The nanobody covered a patch near the start of its target's chain, where a short helix, a loop and a strand lie beside a second helix, mixing exposed hydrophobic side chains with glutamates. The target was a hotdog fold thioesterase from Nosocomiicoccus.

Target sequence: MTNLLEAFNIEIIELNKKRAVIEVDITEAMHQPFGIVHGGMNAVLIETAASLGGTENVEEGYAAGVEINVNHIRPVSSGKLTTTAVPVHIGRTTQVWTAEITNDEGKITAVGRMTLTNMK

Starting nanobody: QVQLQESGGGLVQAGGSLRLSCAASGRTRSTYRTGWFRQAPGKEREFVAAITRFGSKTNYADSVKGRFTISRDNAKNTVYLQMNSLKPEDTAVYYCAASSGFRLDLGASYWGQGTQVTVSS

A model of the two together, with the target as the first chain:
Amino acid sequence: MTNLLEAFNIEIIELNKKRAVIEVDITEAMHQPFGIVHGGMNAVLIETAASLGGTENVEEGYAAGVEINVNHIRPVSSGKLTTTAVPVHIGRTTQVWTAEITNDEGKITAVGRMTLTNMK
Amino acid sequence: QVQLQESGGGLVQAGGSLRLSCAASGRTRSTYRTGWFRQAPGKEREFVAAITRFGSKTNYADSVKGRFTISRDNAKNTVYLQMNSLKPEDTAVYYCAASSGFRLDLGASYWGQGTQVTVSS
């Protein structure tokens, strides 16, 4: 056991300097008490995708999260979630990424924005 | 769970070349970095090289830069280490390792069983 990607079996589908796509199958561990995916999971997925994509733009080191904003659009309880992150700004010290989460039907379930700082 | 199996080790003369392979199976899509460590007798295991999930970034220990090349074939879920200009100091058990973390040299979640590389002078 190690980190969130492994714990939740988050799969990296696409990853380069301009795009990060991850997928996860929804499990009961992700639910809040009423049986829908906890809103916090949206933040986990968006931060994960943005951090992976941001790190592609750091020569040596990684991109670390500074601020995240998430709007929870549509509840979801089962199936697969796909998170797609793309950059808005890639600077020497700071990056800004936007992301969206879609369900099996391709409908948006959350949107967000992530500010990252480049770390050595 | 990810399983890693190394192959390609052996005995080679100094100056020679070897190509190591690391076949991965299981939940391979959850790993971000895959690469190689080595351990000589009586020494601590040391980082050798790493490559990202889609091959966009590679990292090498200073001791192997310019001589070793890491690559991958995602259709085969296999990572390779091409070792050229081998020196007796490269003699070690080589381990394949994988992690979802950004820094493989800080730790790995999955390890292979190792393959012996011996470079004779």
């Amino acid at each position: 056991m190690t980190n969130l990607l492994e714990a939740f079996n988050i799969e990296i589908i696409e990853l380069n300097k301009k795009r990060a796509v991850i997928e996860v199958d929804i499990t009961e561990a992700m639910h809040q008490p009423f049986g829908i995916v906890h809103g916090g999971m949206n933040a986990v997925l968006i931060e994960t995708a943005a951090s992976l994509g941001g790190t592609e733009n750091v020569e040596e080191g990684y991109a670390a999260g500074v601020e995240i904003n998430v709007n929870h659009i549509r509840p979801v309880s089962s199936g697969k979630l796909t998170t797609t992150a793309v950059p808005v700004h890639i600077g020497r010290t700071t990056q800004v990424w936007t992301a969206e989460i879609t369900n099996d039907e391709g409908k948006i379930t959350a949107v967000g924005r992530m500010t990252l700082t480049n770390m050595k | 769970q990810v399983q890693l199996q190394e192959s390609g080790g052996g005995l080679v003369q100094a100056g020679g070349s070897l190509r190591l392979s690391c076949a991965a199976s299981g939940r391979t899509r959850s790993t971000y970095r895959t690469g190689w460590f080595r351990q000589a007798p009586g020494k601590e295991r040391e980082f050798v090289a790493a490559i990202t999930r889609f091959g966009s970034k590679t990292n090498y220990a200073d001791s192997v830069k310019g001589r070793f090349t890491i690559s991958r074939d995602n259709a085969k879920n296999t990572v390779y280490l091409q070792m050229n200009s081998l020196k007796p100091e490269d003699t070690a058990v080589y381990y394949c390792a994988a992690s979802s973390g950004f820094r493989l040299d800080l730790g790995a979640s999955y390890w292979g069983q190792g393959t012996q590389v011996t470079v004779s002078s």

All structures and binding outcomes here were predicted by computer, not measured. Residues are numbered sequentially along each chain, without an antibody scheme. Every swap was in the nanobody, and each candidate was built from and compared with the best design so far.

## Candidate 1

Alanine went in place of Ser30, threonine in place of Ser56 and tryptophan in place of Tyr110. Ser30 had hydrogen-bonded to target Asn9 and Ile10, and Ser56 to target Glu56, while Tyr110 lay against target Glu6. The set was predicted to be harmful. No reliable binding geometry emerged, leaving the cause open.

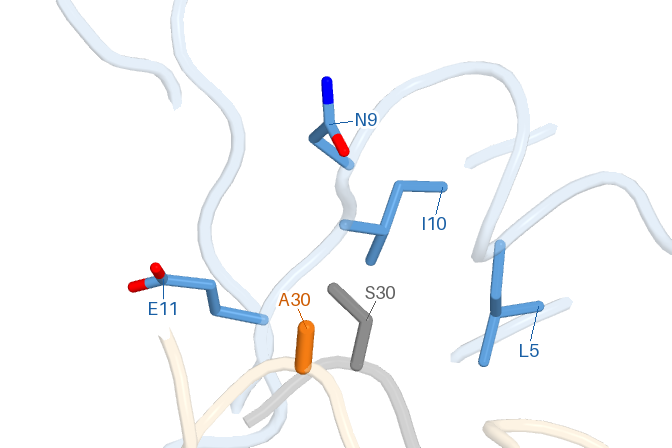
Alanine (orange) in place of Ser30 (gray), with target Asn9 and Ile10 in blue. The close-ups each come from a single predicted structure, whose polar contacts are dashed; the discussion ignores those that don't recur across predictions.

## Candidate 2

Threonine was tried in place of Ser100, a CDR3 residue that hydrogen-bonded to target Asn3 and Glu6 and touched target Leu5. The predicted effect was negative. The complex could not be modelled confidently, but the added methyl group may have crowded a tight spot.

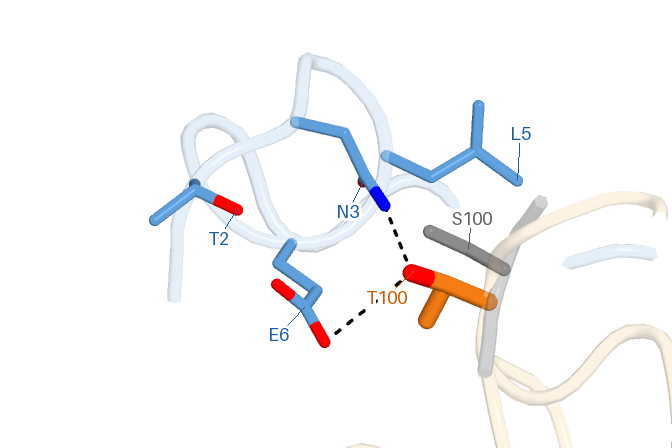
Threonine in place of Ser100, with target Asn3, Leu5 and Glu6.

## Candidate 3

Histidine went in place of Phe102, whose ring rested on target Ser51, Leu52, Thr55 and Tyr62. This was predicted to be harmful. The new contacts were uncertain, though a smaller, more polar ring probably suited this largely nonpolar patch less well.

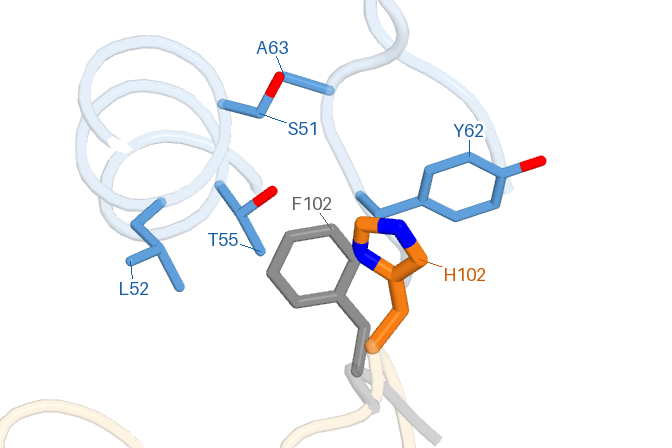
Histidine in place of Phe102, with target Leu52, Thr55 and Tyr62.

## Candidate 4

Isoleucine stood in place of both Arg29 and Arg53. Arg29 had lain against target Glu11 and shared a backbone hydrogen bond with target Ile12, which Arg53 only grazed. The predicted effect was strongly negative, with no dependable structure to show which swap mattered.

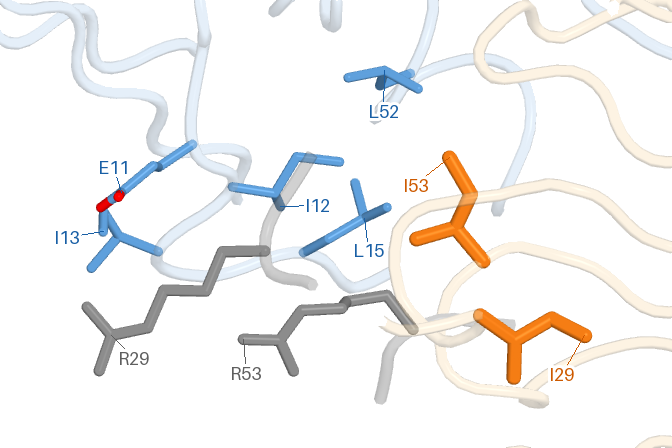
Isoleucine in place of Arg29 and Arg53, with target Glu11 and Ile12.

## Candidate 5

Leucine went in place of Arg53, beside target Ile12, and glycine in place of Ser100, whose hydroxyl bonded to target Asn3 and Glu6. The pair was predicted to be helpful and was carried forward.

Leu53 settled against target Ile12, and Gly100 kept the backbone bond to target Glu6. Elsewhere, the nanobody's Arg27 gained a salt bridge to target Glu11, while its Ser30 lost the bond to target Asn9. Better hydrophobic contact may have outweighed the lost bonds, though neither swap was tested alone.

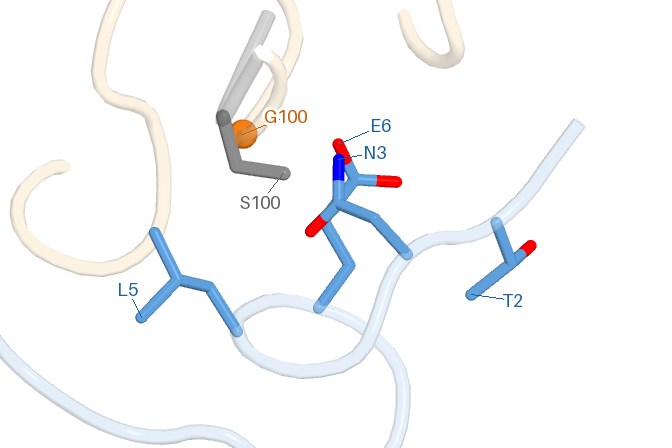
Glycine in place of Ser100, with target Asn3, Leu5 and Glu6.

## Candidate 6

This candidate had asparagine in place of Arg27, phenylalanine in place of Ser30 and asparagine in place of Lys57. On the target, Arg27 had engaged Asn9 and Glu11, Ser30 the backbone of Ile10, and Lys57 the backbone of Thr55 and Val58. The swaps were predicted to be very harmful. The binding geometry was unresolved, but the asparagines lacked the reach and charge of their predecessors, a plausible cost.

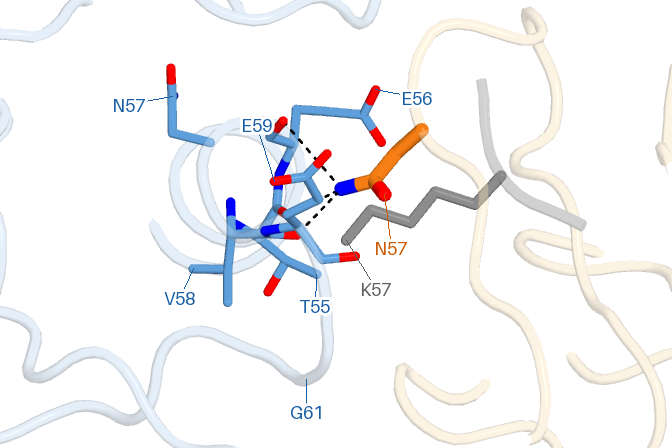
Asparagine in place of Lys57, with target Thr55, Glu56 and Val58.

## Candidate 7

Tyrosine went in place of Arg29, glutamate in place of Gly100 and glutamine in place of Phe102. The old residues had met the target's strand, its Glu6 and its patch around Leu52, respectively. A large negative effect was predicted, without a trustworthy structure. Repulsion from target Glu6 and loss of the phenyl ring could both have contributed.

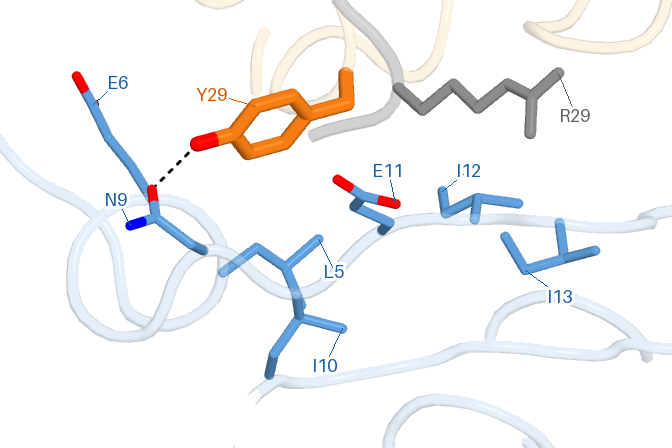
Tyrosine in place of Arg29, with target Glu11 and Ile12.

## Candidate 8

Alanine was put in place of Phe54, which touched target Leu15, and methionine in place of Phe102, which covered target Leu52, Thr55 and Tyr62. Together they were predicted to be harmful.

Ala54 hardly reached target Leu15, and Met102 met only target Ser51 and Thr55. The nanobody's Lys57 gained contact with target Thr55, but its Tyr32 lost a hydrogen bond to target Glu56. Removing the rings probably left less hydrophobic surface buried.

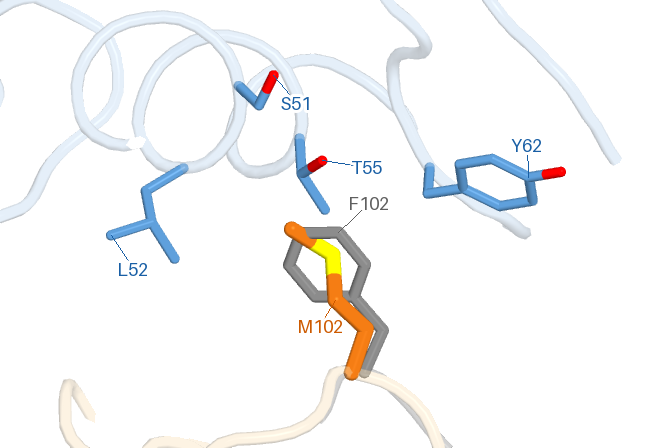
Methionine in place of Phe102, with target Ser51, Leu52, Thr55 and Tyr62.

## Candidate 9

Asparagine went in place of Arg27, the partner of target Glu11, and glutamine in place of Ser109, which hydrogen-bonded to target Met1 and Glu6. The predicted effect was negative. Asn27 bonded to target Asn9 but made no salt bridge, and Gln109 merely leaned on target Glu6. The lost polar contacts were the likely cost.

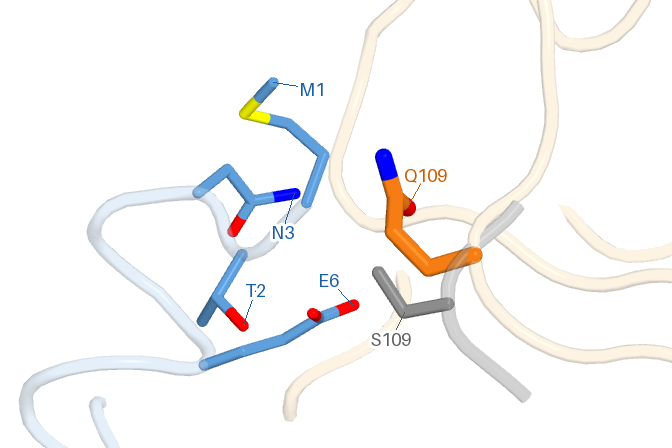
Glutamine in place of Ser109, with target Met1 and Glu6.

## Candidate 10

Glycine stood in place of Ser30, which bonded to target Ile10, and aspartate in place of Ser109, which bonded to target Met1 and Glu6. This pairing was predicted to be harmful.

Gly30 only brushed the target, while Asp109 brought a negative charge close to target Glu6. That glutamate gained a hydrogen bond from the nanobody's Tyr110 but lost the one from Gly100, suggesting that repulsion had disturbed the site.

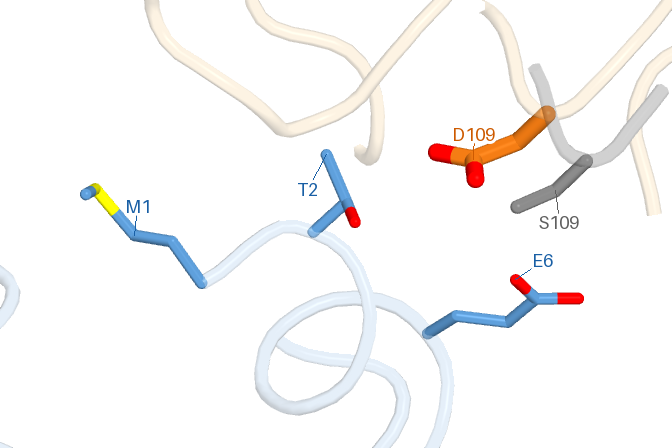
Aspartate in place of Ser109, with target Met1 and Glu6.

## Candidate 11

Tyrosine went in place of Ser30, next to target Ile10, and arginine in place of Gly101, which skimmed target Asn3. The predicted effect was strongly negative. The nanobody could not be placed reliably, and either bulky newcomer may have lacked room.

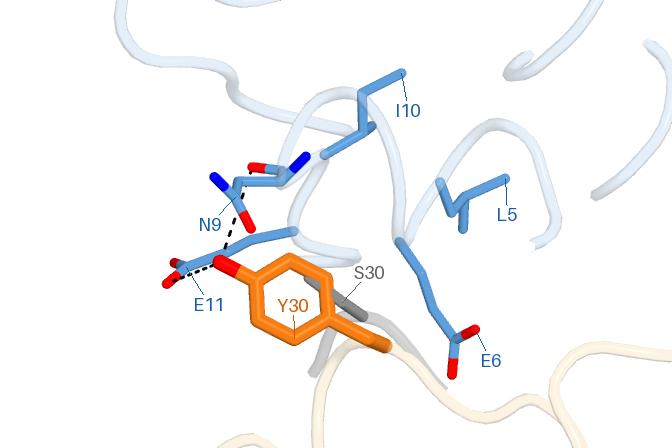
Tyrosine in place of Ser30, with target Asn9 and Ile10.

## Candidate 12

The sole swap was threonine in place of Ser30, the CDR1 residue bonded to the backbone of target Ile10. It was predicted to be helpful and joined the best design so far. Thr30 gave up that hydrogen bond and nestled against target Asn9. A snug fit from a small side chain apparently mattered more than the bond.

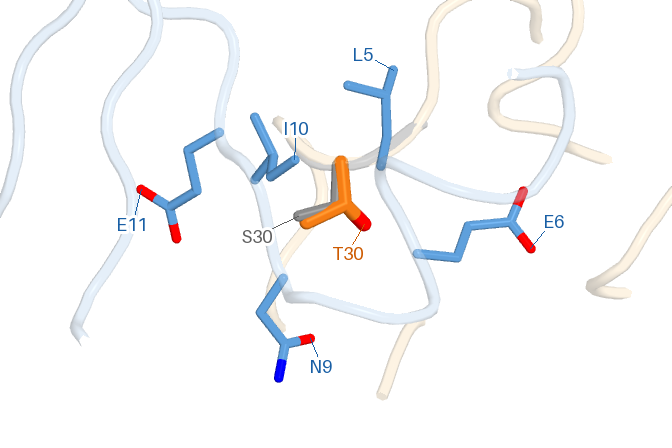
Threonine in place of Ser30, with target Asn9 and Ile10.

## Candidate 13

Isoleucine went in place of Arg27, which paired with target Glu11, and proline in place of Tyr32, which lay across target Ile12, Leu15 and Leu52 and bonded to target Glu56. The combination was predicted to be very harmful. No credible complex emerged. Losing the salt bridge and ring probably hurt, and proline may also have distorted CDR1.

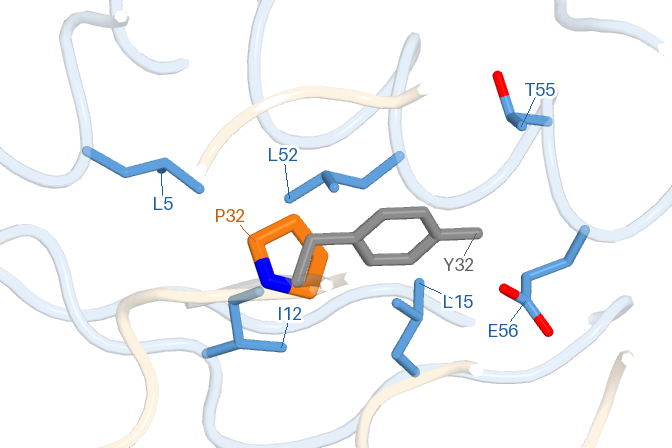
Proline in place of Tyr32, with target Ile12, Leu15, Leu52 and Glu56.

## Candidate 14

Asparagine stood in place of Tyr32, lysine in place of Phe54 and aspartate in place of Ser99. Both rings had touched target Leu15, and Ser99 had grazed target Glu6. The predicted effect was large and negative. Contacts were uncertain, but polar groups on a hydrophobic patch and an acid near a glutamate were plausible mismatches.

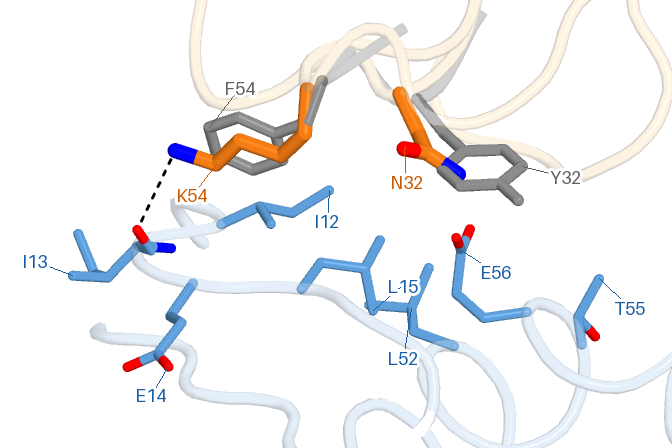
Asparagine in place of Tyr32 and lysine in place of Phe54, with target Ile12, Leu15 and Leu52.

## Candidate 15

Phenylalanine went in place of Arg27, aspartate in place of Lys57 and asparagine in place of Ser99. On the target, Arg27 had paired with Glu11, Lys57 had bonded to backbone oxygens beside Glu56, and Ser99 had skimmed Glu6. These swaps were predicted to be very harmful. Although the geometry stayed unclear, removing positive charges and adding a negative one probably suited this acidic surface poorly.

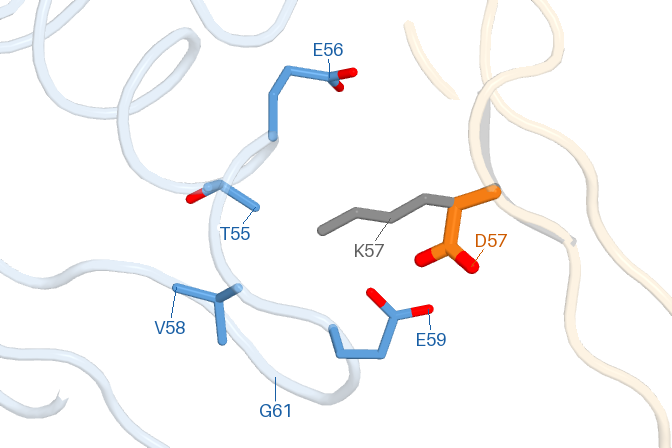
Aspartate in place of Lys57, laid onto the earlier design's pose, with target Thr55, Glu56 and Val58.

## Candidate 16

Threonine was tried in place of Ser99, which scarcely met target Glu6, with serine in place of Gly100, whose backbone bonded to it. The predicted effect was negative.

Thr99 remained peripheral, while Ser100 regained its hydrogen bonds to target Asn3 and Glu6. The contacts did not explain the result, a reminder that extra hydrogen bonds need not improve a design.

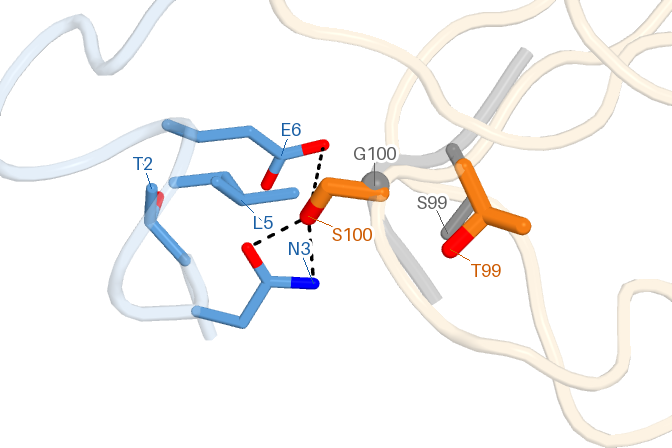
Threonine in place of Ser99 and serine in place of Gly100, with target Asn3 and Glu6.

## Candidate 17

In CDR2, threonine went in place of Phe54, which rested on target Glu14 and Leu15, and arginine in place of Ser56, which bonded to target Glu56. The pair was predicted to be harmful.

Thr54 touched target Leu15 and bonded to target Glu56, while Arg56 formed a salt bridge with that glutamate and reached target Asn16. These and other nearby gains perhaps failed to repay the loss of the aromatic ring.

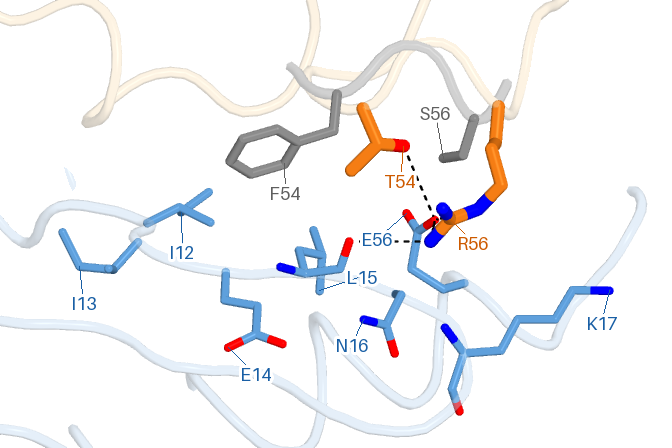
Threonine in place of Phe54 and arginine in place of Ser56, with target Leu15, Asn16 and Glu56.

## Candidate 18

Leucine stood in place of both Arg33 and Ser99, and glycine in place of Ser56. Arg33 had made no lasting target contact, Ser99 had grazed target Glu6, and Ser56 had bonded to target Glu56. The predicted effect was positive, and all three swaps were kept.

The new residues touched the target lightly at most. However, the nanobody's Tyr32 now reached target Thr55, its Lys57 bonded to the backbone of target Gly61, and its Arg103 met target Tyr62. The benefit may have come indirectly, through loop shape, and no single swap could be credited.

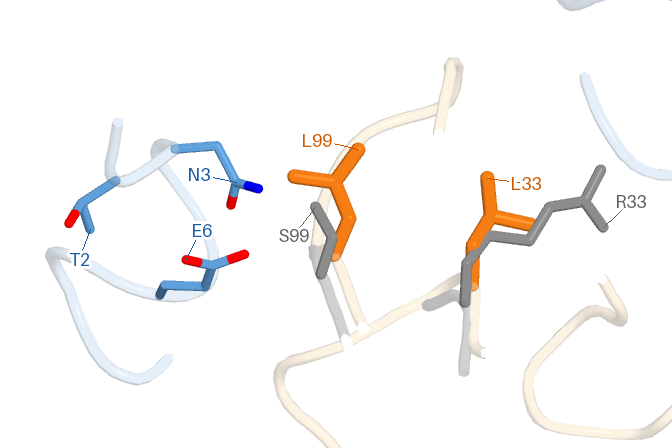
Leucine in place of Ser99 and Arg33, with target Thr2, Asn3 and Glu6.

## The resulting design

Candidate 18 was the best overall, with predicted binding far better than at the start, though its modelled interface was only moderately confident. It carried Thr30, Leu33, Leu53, Gly56, Leu99 and Gly100.

Final nanobody: QVQLQESGGGLVQAGGSLRLSCAASGRTRTTYLTGWFRQAPGKEREFVAAITLFGGKTNYADSVKGRFTISRDNAKNTVYLQMNSLKPEDTAVYYCAALGGFRLDLGASYWGQGTQVTVSS

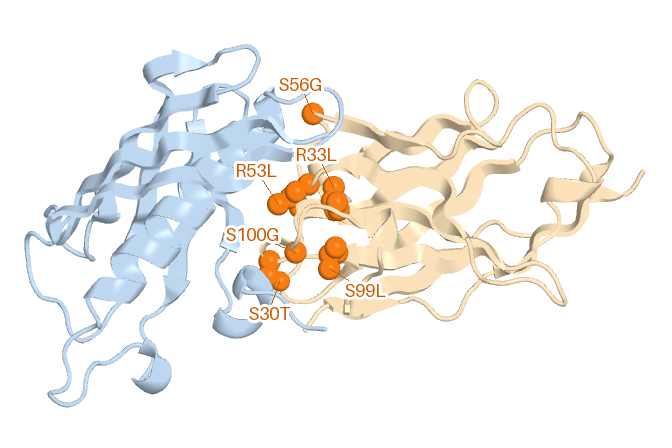
The whole final complex, with the target pale blue, the nanobody pale orange and side chains that differ from the start as orange spheres.

The predictions favored a binder with aromatic rings at 32, 54 and 102, plus leucine at 53, covering target Ile12, Leu15, Leu52 and Tyr62. Around that core, they favored long, positive side chains: Arg27 and Arg29 by target Glu11, and Lys57 at the target backbone around Thr55. Small residues suited the close approaches, with threonine at 30 against target Asn9, and glycine at 100 and serine at 109 bonding to target Glu6.

Most swaps came in groups, so the clearest evidence concerned positions 30, 100 and 102. Overall, the predictions argued against removing the rings or the positive charges at 27 and 57, adding large side chains at 30, 100 or 101, and placing acidic residues near the target's glutamates.